Mutating a minibinder against 7-carboxy-7-deazaguanine synthase

Target, 7-carboxy-7-deazaguanine synthase (QueE) from Hyperthermus butylicus: MSRSARRKTSALNTVLRVVEVFASIQGEGPFTGTYSVFVRLAGCNLRCPFCDTRYAWSLEAGKPLGVEELVEEIARYEPSLVVITGGEPLLQRHPLNSLVEGLESLGLRVQLETNGILPAPARDEQLWRVYHVVSPKDVPVRVPGAKLHPSWVDYARATGRAWFKFLVANEQHVREVAEYVAKLGIPRSRVYIMPLTPEKLDMKELLELHSRIASLAVKWRLNFSPRLHLLVQLP

Starting binder, 84 residues: SPEDVIREIDETLAKVFELTAKALEAARRGNLEEAARYLREALELMRKAAELARRIGHEELEREIREYIELIERLIEIIREQRE

Here is the predicted structure of the unmutated complex.
């Protein structure tokens, strides 16, 4: 069997339900400022009241795309980072592993965004080798049923490839995050606090919130994540 | 009390998410029948949670639970398509 025929056979029935693919800047977390291609997958296992991507909650919001075609589309952007987000991307775990394999074969760096309810990657998954930003939804604003899977802490410790990001609005929220991460044994070096922007803010209010949360990050010795794309008005 | 019911719903949803995790892991290993069994169990629990939310009149929570029921039903269909 030729290499081309083998490759087509292995990926033939691997389809992702994709809401959108676009280029922008990673605005959050450890890769803030990186030229990125975003792949937003359909479907989410949560209905967070503060979600700004509600349009991705339903699997019907996504169009079926073959993994090979998606890899080619992503590659044409020449990204420095591929950000896989959604909804909750791990709901489409099997074809997602195929996408990661395709992207890695081209030398593309991949970051996954997840709410951490589904388990961290196993050692035999392609997802094991990519970066993960985990946003638990059980603190400070608890979403019903949300619970961080304990495997994410083990994965972060074993690989150094996971970080934990929390939306906060004030110091009480930061205190709750600090207590939560201490209880779970998550090192501060892996923790980001980020401004919770509950509704449309004007630029002055957005900057004031960023300043306040950044000051709290210094006070509590946690990493600060901006929402840079909001500050520079990019998607 | 309504607070006790909400706590039961929260615990039930956490179990559903655990079953969903087991289903996706089984499917990754090629155990599609096992995956479907986990999701059918999750579906039964979600229907219980939806009924609990309805009983206490929590319309927004009930709507959210029913949307997740649709998600689980679609995951079962996707798994069945892989078996065929």
């Amino acid at each position: 069997m030729s290499r081309s025929a083998r490759r087509k056979t292995s990926a033939l029935n691997t389809v992702l339900r994709v809401v959108e693919v676009f280029a922008s800047i990673q605005g959050e977390g450890p890769f803030t400022g990186t030229y990125s291609v975003f792949v937003r997958l359909a479907g989410c296992n949560l209905r967070c009241p503060f979600c700004d991507t509600r349009y991705a909650w339903s699997l019907e919001a996504g169009k079926p795309l073959g993994v090979e075609e998606l890899v080619e589309e992503i590659a044409r952007y020449e990204p420095s980072l591929v950000v896989i987000t959604g909804g909750e991307p791990l709901l489409q775990r099997h074809p997602l592993n195929s996408l990661v394999e395709g992207l890695e074969s081209l030398g593309l760096r991949v970051q996954l965004e997840t709410n951490g309810i589904l388990p961290a990657p196993a050692r035999d998954e392609q997802l094991w080798r990519v970066y993960h930003v985990v946003s638990p939804k059980d603190v400070p604003v608890r979403v019903p049923g949300a619970k961080l899977h304990p495997s994410w802490v083990d994965y972060a410790r074993a690989t150094g490839r996971a970080w934990f990001k929390f939306l906060v609005a004030n110091e009480q929220h930061v205190r709750e995050v600090a207590e939560y991460v201490a209880k779970l044994g998550i090192p501060r070096s892996r923790v980001y606090i980020m401004p919770l922007t509950p509704e449309k803010l004007d630029m002055k209010e957005l900057l004031e919130l960023h300043s306040r949360i950044a000051s709290l990050a210094v006070k509590w010795r946690l990493n600060f994540s901006p929402r840079l794309h909001l500050l520079v008005q990019l998607p | 009390s309504p607070e006790d019911v909400i706590r039961e719903i929260d615990e039930t949803l956490a179990k559903v998410f655990e079953l969903t995790a087991k289903a996706l892991e089984a499917a990754r290993r090629g155990n599609l029948e096992e995956a479907a069994r986990y999701l059918r169990e999750a579906l039964e629990l979600m229907r219980k949670a939806a009924e609990l939310a309805r009983r206490i009149g929590h319309e927004e929570l009930e709507r959210e639970i029913r949307e997740y029921i649709e998600l689980i039903e679609r995951l079962i269909e996707i798994i069945r398509e892989q078996r065929e």

The binder meets the site with helices 1 and 3. On helix 1, Leu13, Phe17, Ala21 and Leu24 cover a largely nonpolar target surface that includes Leu91, Ile117, Pro119 and Pro144. At either end, binder Asp10 pairs with target Arg142, and binder Arg28 with target Asp124 and Glu125. On helix 3, Glu64, Glu67 and Tyr68 face the target loop from Cys44 to Arg47.

Every structure and binding outcome here is computed, and none is measured. Each mutant is made from and compared with the parent sequence, the best design so far.

1. Problem: What do Leu13→Ser and Glu67→Tyr do to the starting binder? Solution: Predicted binding is greatly reduced, and both are dropped. Binder Leu13 rests on target Pro144 in the parent sequence, and binder Glu67 forms a salt bridge with target Arg47. The mutant cannot be placed reliably, so its contacts are unknown. Losing either the nonpolar contact or the charge pair could be responsible.

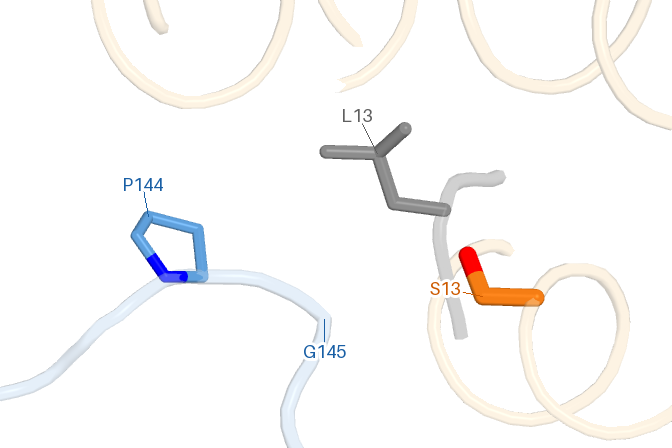
Leu13→Ser near target Pro144 and Gly145, with the old side chain gray, the new one orange and target residues blue. Here and below, any dashes link polar atoms that lie close in one sampled model; the text follows the consensus of the predictions, so the two can differ.

2. Problem: How does the binder fare with Phe17→Trp and Glu67→Trp? Solution: The pair is predicted to stabilize the complex greatly, and this mutant becomes the parent sequence. Trp17 keeps the phenylalanine's contacts with target Asn45 and Ile117, though not Leu46 and Gly145. Trp67 trades the salt bridge for packing against target Cys44 and Trp57. The broad rings may bury more surface, but their contributions cannot be separated here.

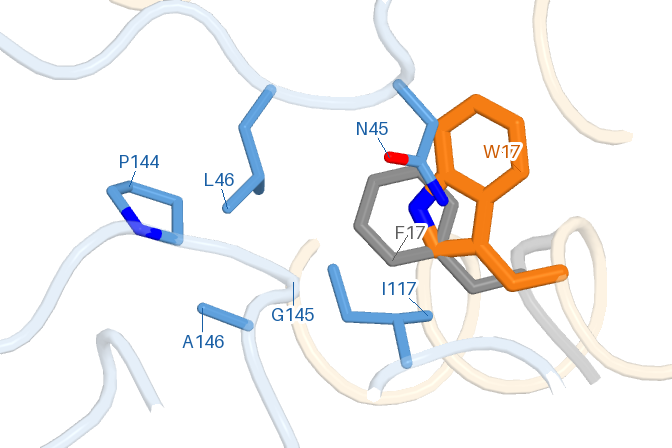
Phe17→Trp among target residues including Asn45, Leu46, Ile117 and Gly145.

3. Problem: What follows from Ala21→Val with Trp67→Glu? Solution: This is expected to hurt badly, so the parent sequence stays. Val21 touches target Leu118 as well as Pro119, while Glu67 leaves target Cys44 and Trp57 to pair with Arg47. Binder Arg28 also stops resting against target Glu125. A branched valine may be too bulky where alanine fits, although the mutation at 67 could contribute.

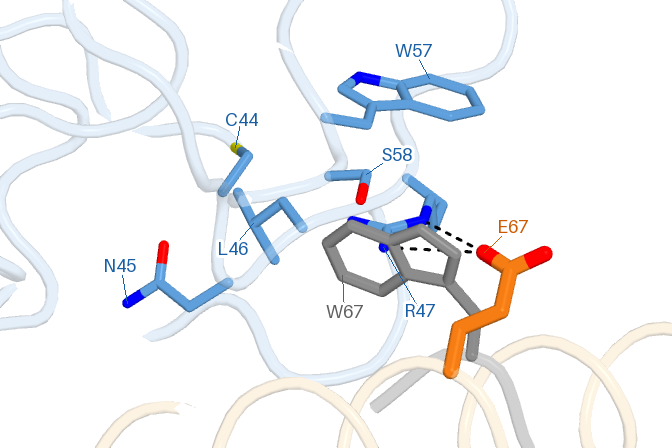
Trp67→Glu near target Cys44, Arg47 and Trp57.

4. Problem: What is the effect of Leu24→Ile and Trp67→Lys? Solution: They are predicted to impair binding severely, and neither is kept. Ile24 retains target Leu91 and adds Arg93 and Leu118, but Lys67 loses the tryptophan's packing and only grazes target Arg47. A positive side chain beside that arginine is a plausible cost, though the isoleucine's different shape may also matter.

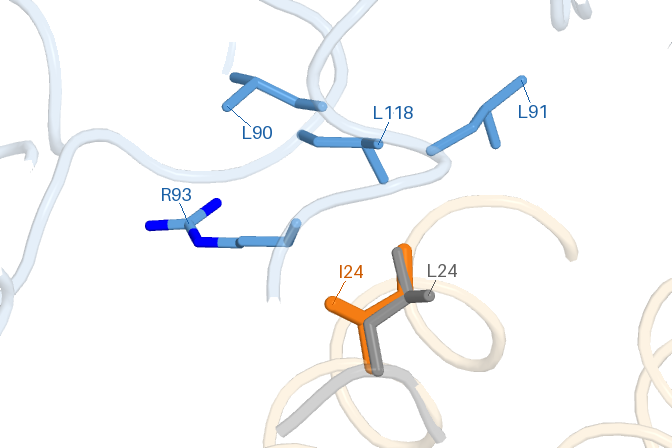
Leu24→Ile with target Leu90, Leu91, Arg93 and Leu118.

5. Problem: How do Leu24→Tyr and Trp67→Glu affect the complex? Solution: Predicted binding is essentially unchanged, and the parent sequence stands. Binder position 24 shifts from target Leu91 to Arg93, and Glu67 exchanges ring packing for the salt bridge to target Arg47. Since glutamate can return here without a net penalty, Val21 becomes the likelier cause of the loss in mutant 3.

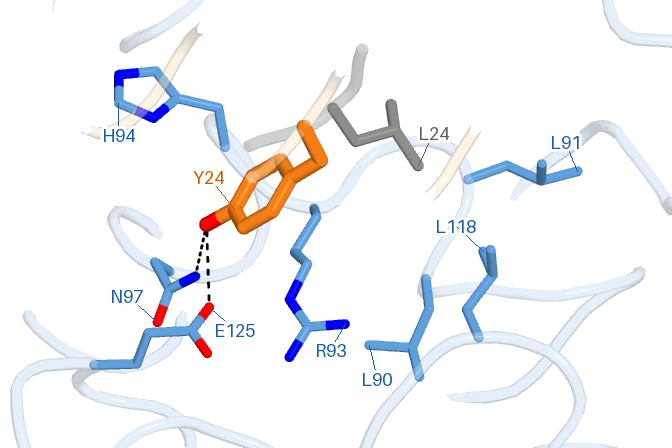
Leu24→Tyr among target residues including Leu91, Arg93 and Leu118.

6. Problem: What happens with Trp67→Glu and Tyr68→Trp? Solution: Predicted binding is improved, and both mutations enter the parent sequence. Glu67 again pairs with target Arg47. Tyr68 lies against target Asn45 and Leu46 and hydrogen-bonds to the Arg47 backbone, whereas Trp68 packs along that whole stretch and bonds to the Cys44 backbone. An acid beside an aromatic hydrogen-bond donor appears to suit this loop.

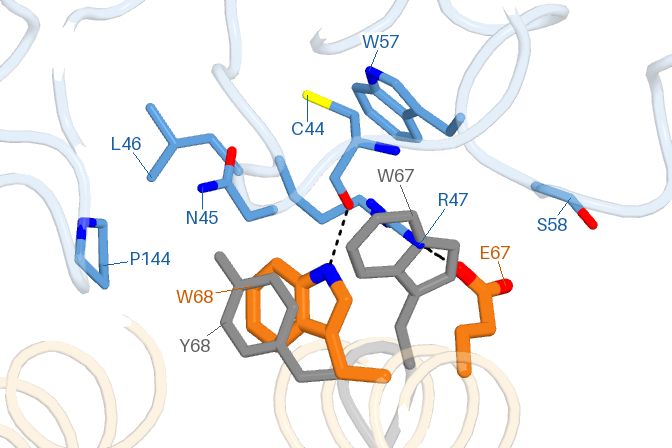
Tyr68→Trp and Trp67→Glu with target Cys44 to Arg47 and Trp57.

7. Problem: What comes of Glu25→Tyr together with Trp68→Tyr? Solution: The combination is expected to help slightly and is carried forward. Tyr68 covers the same stretch of loop, returning the hydrogen bond to the backbone of target Arg47. Neither residue at binder position 25 makes lasting contact with the target. Among other shifts, binder Leu24 gains target Leu91, and binder Leu61 replaces Leu13 against target Pro144. Nothing here clearly explains the small gain.

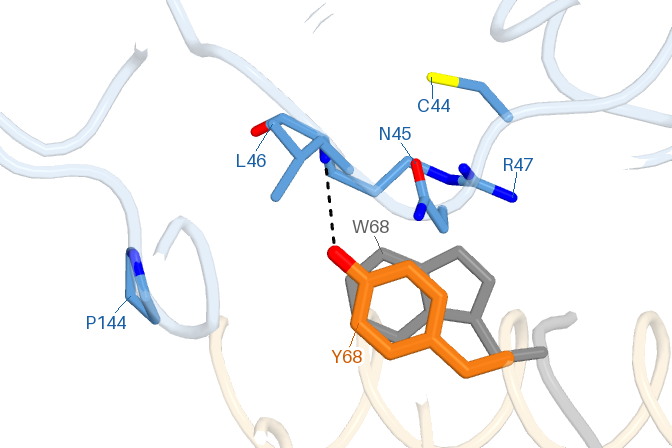
Trp68→Tyr with target Cys44 to Arg47 and Pro144.

8. Problem: How does a mutant with Thr20→Leu and Tyr25→Glu compare? Solution: Predicted binding stays about level, and neither mutation is adopted. Thr20 only brushes target Leu91, while the longer leucine settles against Leu91 and Leu118. Binder position 25 remains off the interface. Binder Leu24 moves from target Leu91 to Leu118, so the new leucine may mostly redistribute the packing.

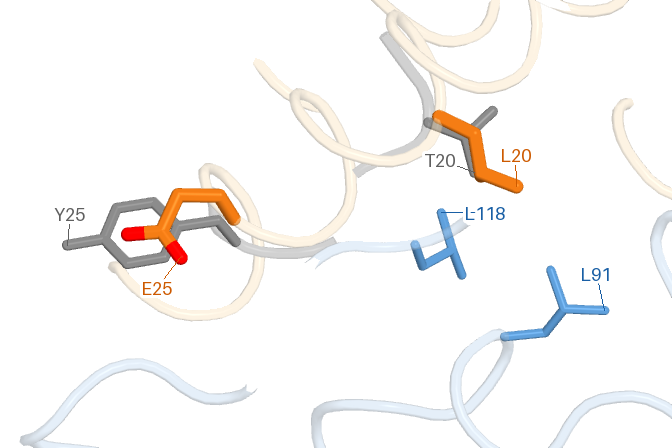
Thr20→Leu and Tyr25→Glu, shown with target Leu91 and Leu118.

9. Problem: What results from Leu13→Met and Tyr25→Glu? Solution: They are expected to make little difference, leaving the parent sequence in place. Leu13 lies against target Gly145, which methionine only skims, and Glu25 finds no steady partner. A flexible nonpolar side chain of similar size seems tolerated at binder position 13.

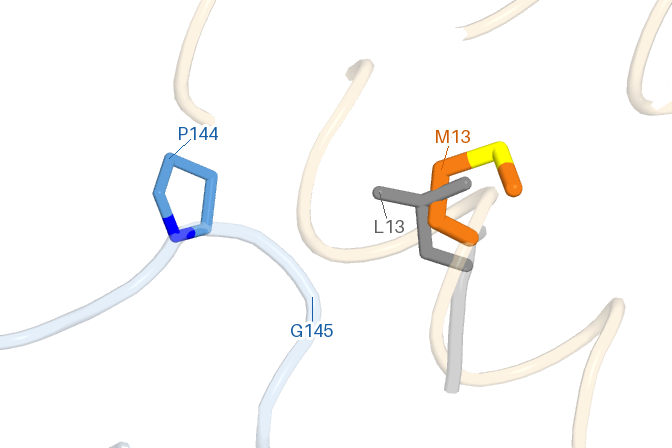
Leu13→Met beside target Pro144 and Gly145.

10. Problem: What does Tyr25→Asp do alone? Solution: It is predicted to improve binding and joins the parent sequence. Neither side chain holds a contact with the target. Binder Leu13 regains target Pro144, and binder Trp17 regains a hydrogen bond to the backbone of target Asn45. These also return in mutant 8 without a net benefit, so the contacts do not settle why aspartate is favored.

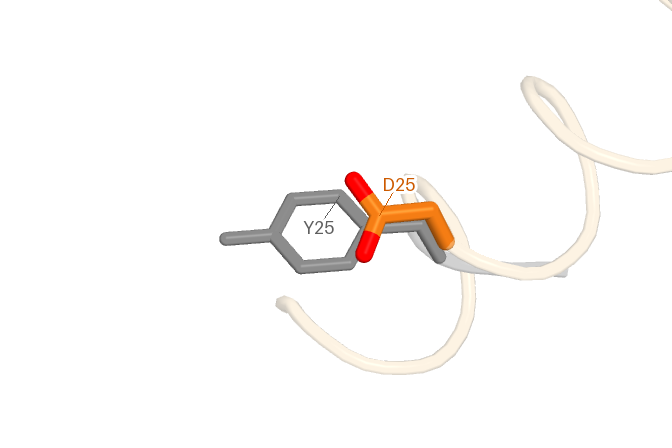
Tyr25→Asp, with no target residue near enough to draw.

11. Problem: Where do Asp25→Glu and Glu64→Leu lead? Solution: They are predicted to destabilize the complex severely and are discarded. Binder Glu64 lies against target Arg47 in the parent sequence, but the mutant has no dependable placement from which to read contacts. Leucine removes a negative charge near that arginine, which may be costly, and giving up Asp25 may add to the loss.

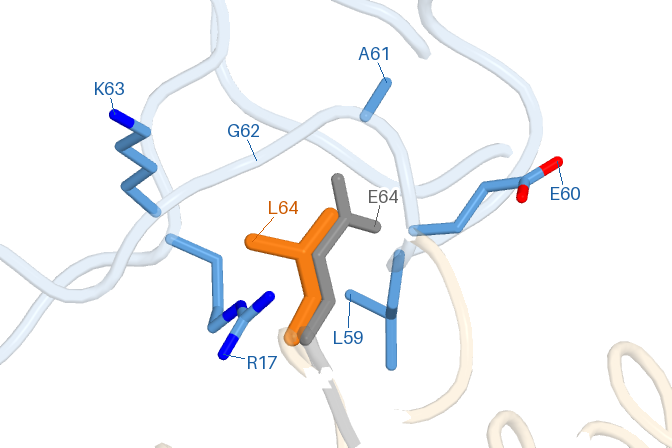
Glu64→Leu, with the old binder laid onto the new pose, near target Arg17 and Leu59 to Lys63.

12. Problem: How does the binder respond to Arg28→Asn, Leu75→Trp and Ile78→Leu? Solution: Predicted binding is sharply reduced, and the parent sequence is retained. The mutant's position on the target is uncertain. Short, neutral asparagine cannot replace the salt bridges from Arg28 to target Asp124 and Glu125. Before mutation, Leu75 only grazes target Leu91, and Ile78 target Arg17 and Leu59. Losing Arg28 is the natural suspect, but a bulky Trp75 could also interfere.

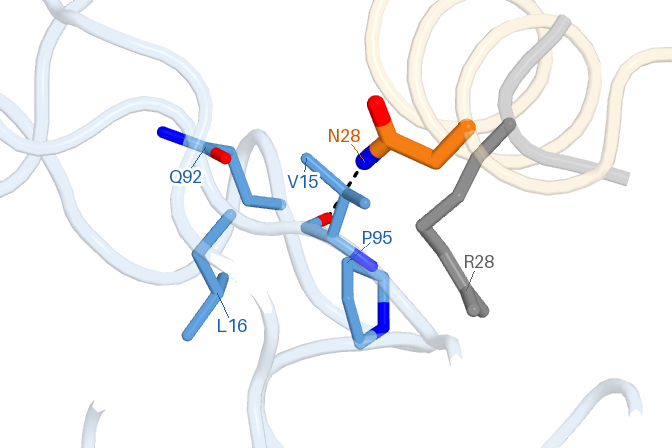
Arg28→Asn, with the old binder laid onto the new pose, near target Val15, Leu16, Gln92 and Pro95.

13. Problem: What about Asp25→Glu with Glu60→Tyr in the binder? Solution: This mutant is expected to hurt binding and is set aside. Tyr60 just reaches target Arg47, whereas the glutamate it replaces has no steady contact, and position 25 still has none. Binder Leu13, Leu24 and Arg28 lose target Gly145, Leu91 and His94 respectively, despite gains elsewhere. Helix 1 may sit less well, through either mutation.

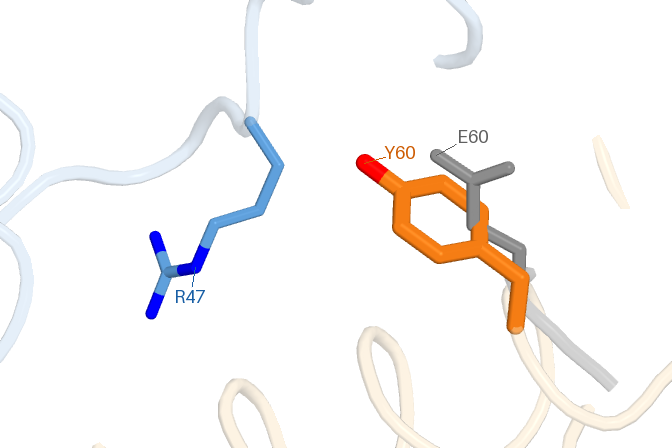
Binder Glu60→Tyr beside target Arg47.

14. Problem: What is the result of Thr20→Val? Solution: Predicted binding is about unchanged, and threonine stays. Valine swaps a hydroxyl for a methyl group and touches target Leu91 just as lightly. The contact of binder Leu13 with target Pro144 and the hydrogen bond from binder Trp17 both disappear, suggesting that neither is decisive.

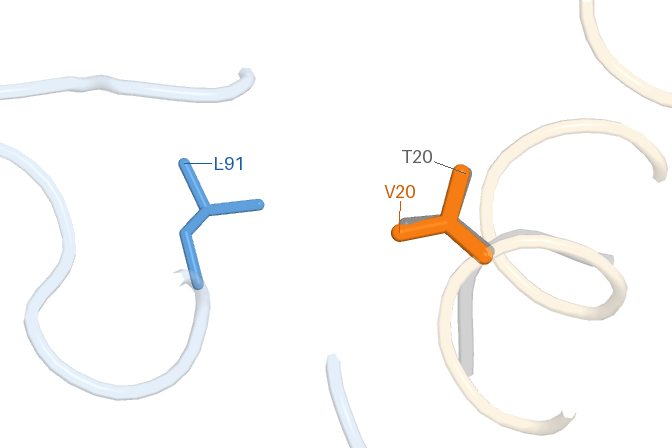
Thr20→Val beside target Leu91.

The best design overall is mutant 10: SPEDVIREIDETLAKVWELTAKALDAARRGNLEEAARYLREALELMRKAAELARRIGHEELEREIREYIELIERLIEIIREQRE

It differs from the start only by Phe17→Trp and Glu25→Asp, since positions 67 and 68 return to their original residues. Its predicted binding is greatly improved, and its interface is modelled with confidence.

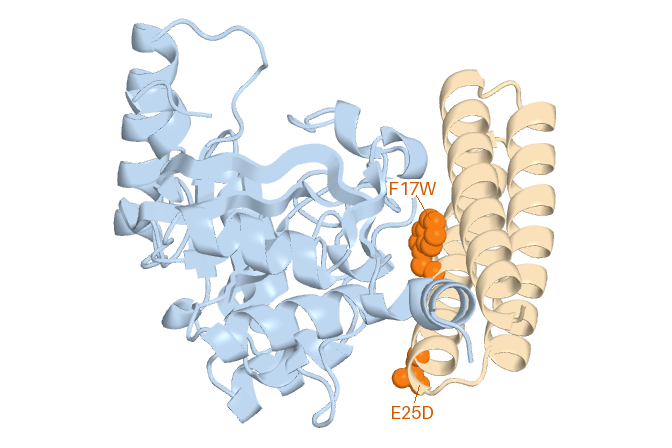
The final complex, with the target pale blue, the binder pale orange and side chains that differ from the start as orange spheres.

On binder helix 1, the predictions favor a nonpolar core flanked by charges. Trp17 lies against target Asn45 and Ile117, although it is never tested alone. Leu13, a small Ala21 and Leu24 complete that core, with methionine at 13 and tyrosine at 24 apparently tolerated. Asp10 meets target Arg142, and Arg28 meets target Asp124 and Glu125. Off the interface, aspartate is favored over tyrosine at 25, while making position 20 more nonpolar brings no evident gain.

On helix 3, the predictions favor glutamates at 64 and 67 beside target Arg47, though tryptophan also appears acceptable at 67. Position 68 suits an aromatic ring that can hydrogen-bond to the loop backbone. Binder Leu71 and Arg74, never mutated, rest against target Leu59.

The mutations to treat warily are serine at 13, valine at 21, lysine at 67, and removal of the charge at 28 or 64. Each appears in a mutant with a large predicted loss, but always alongside another mutation, so the blame remains an inference.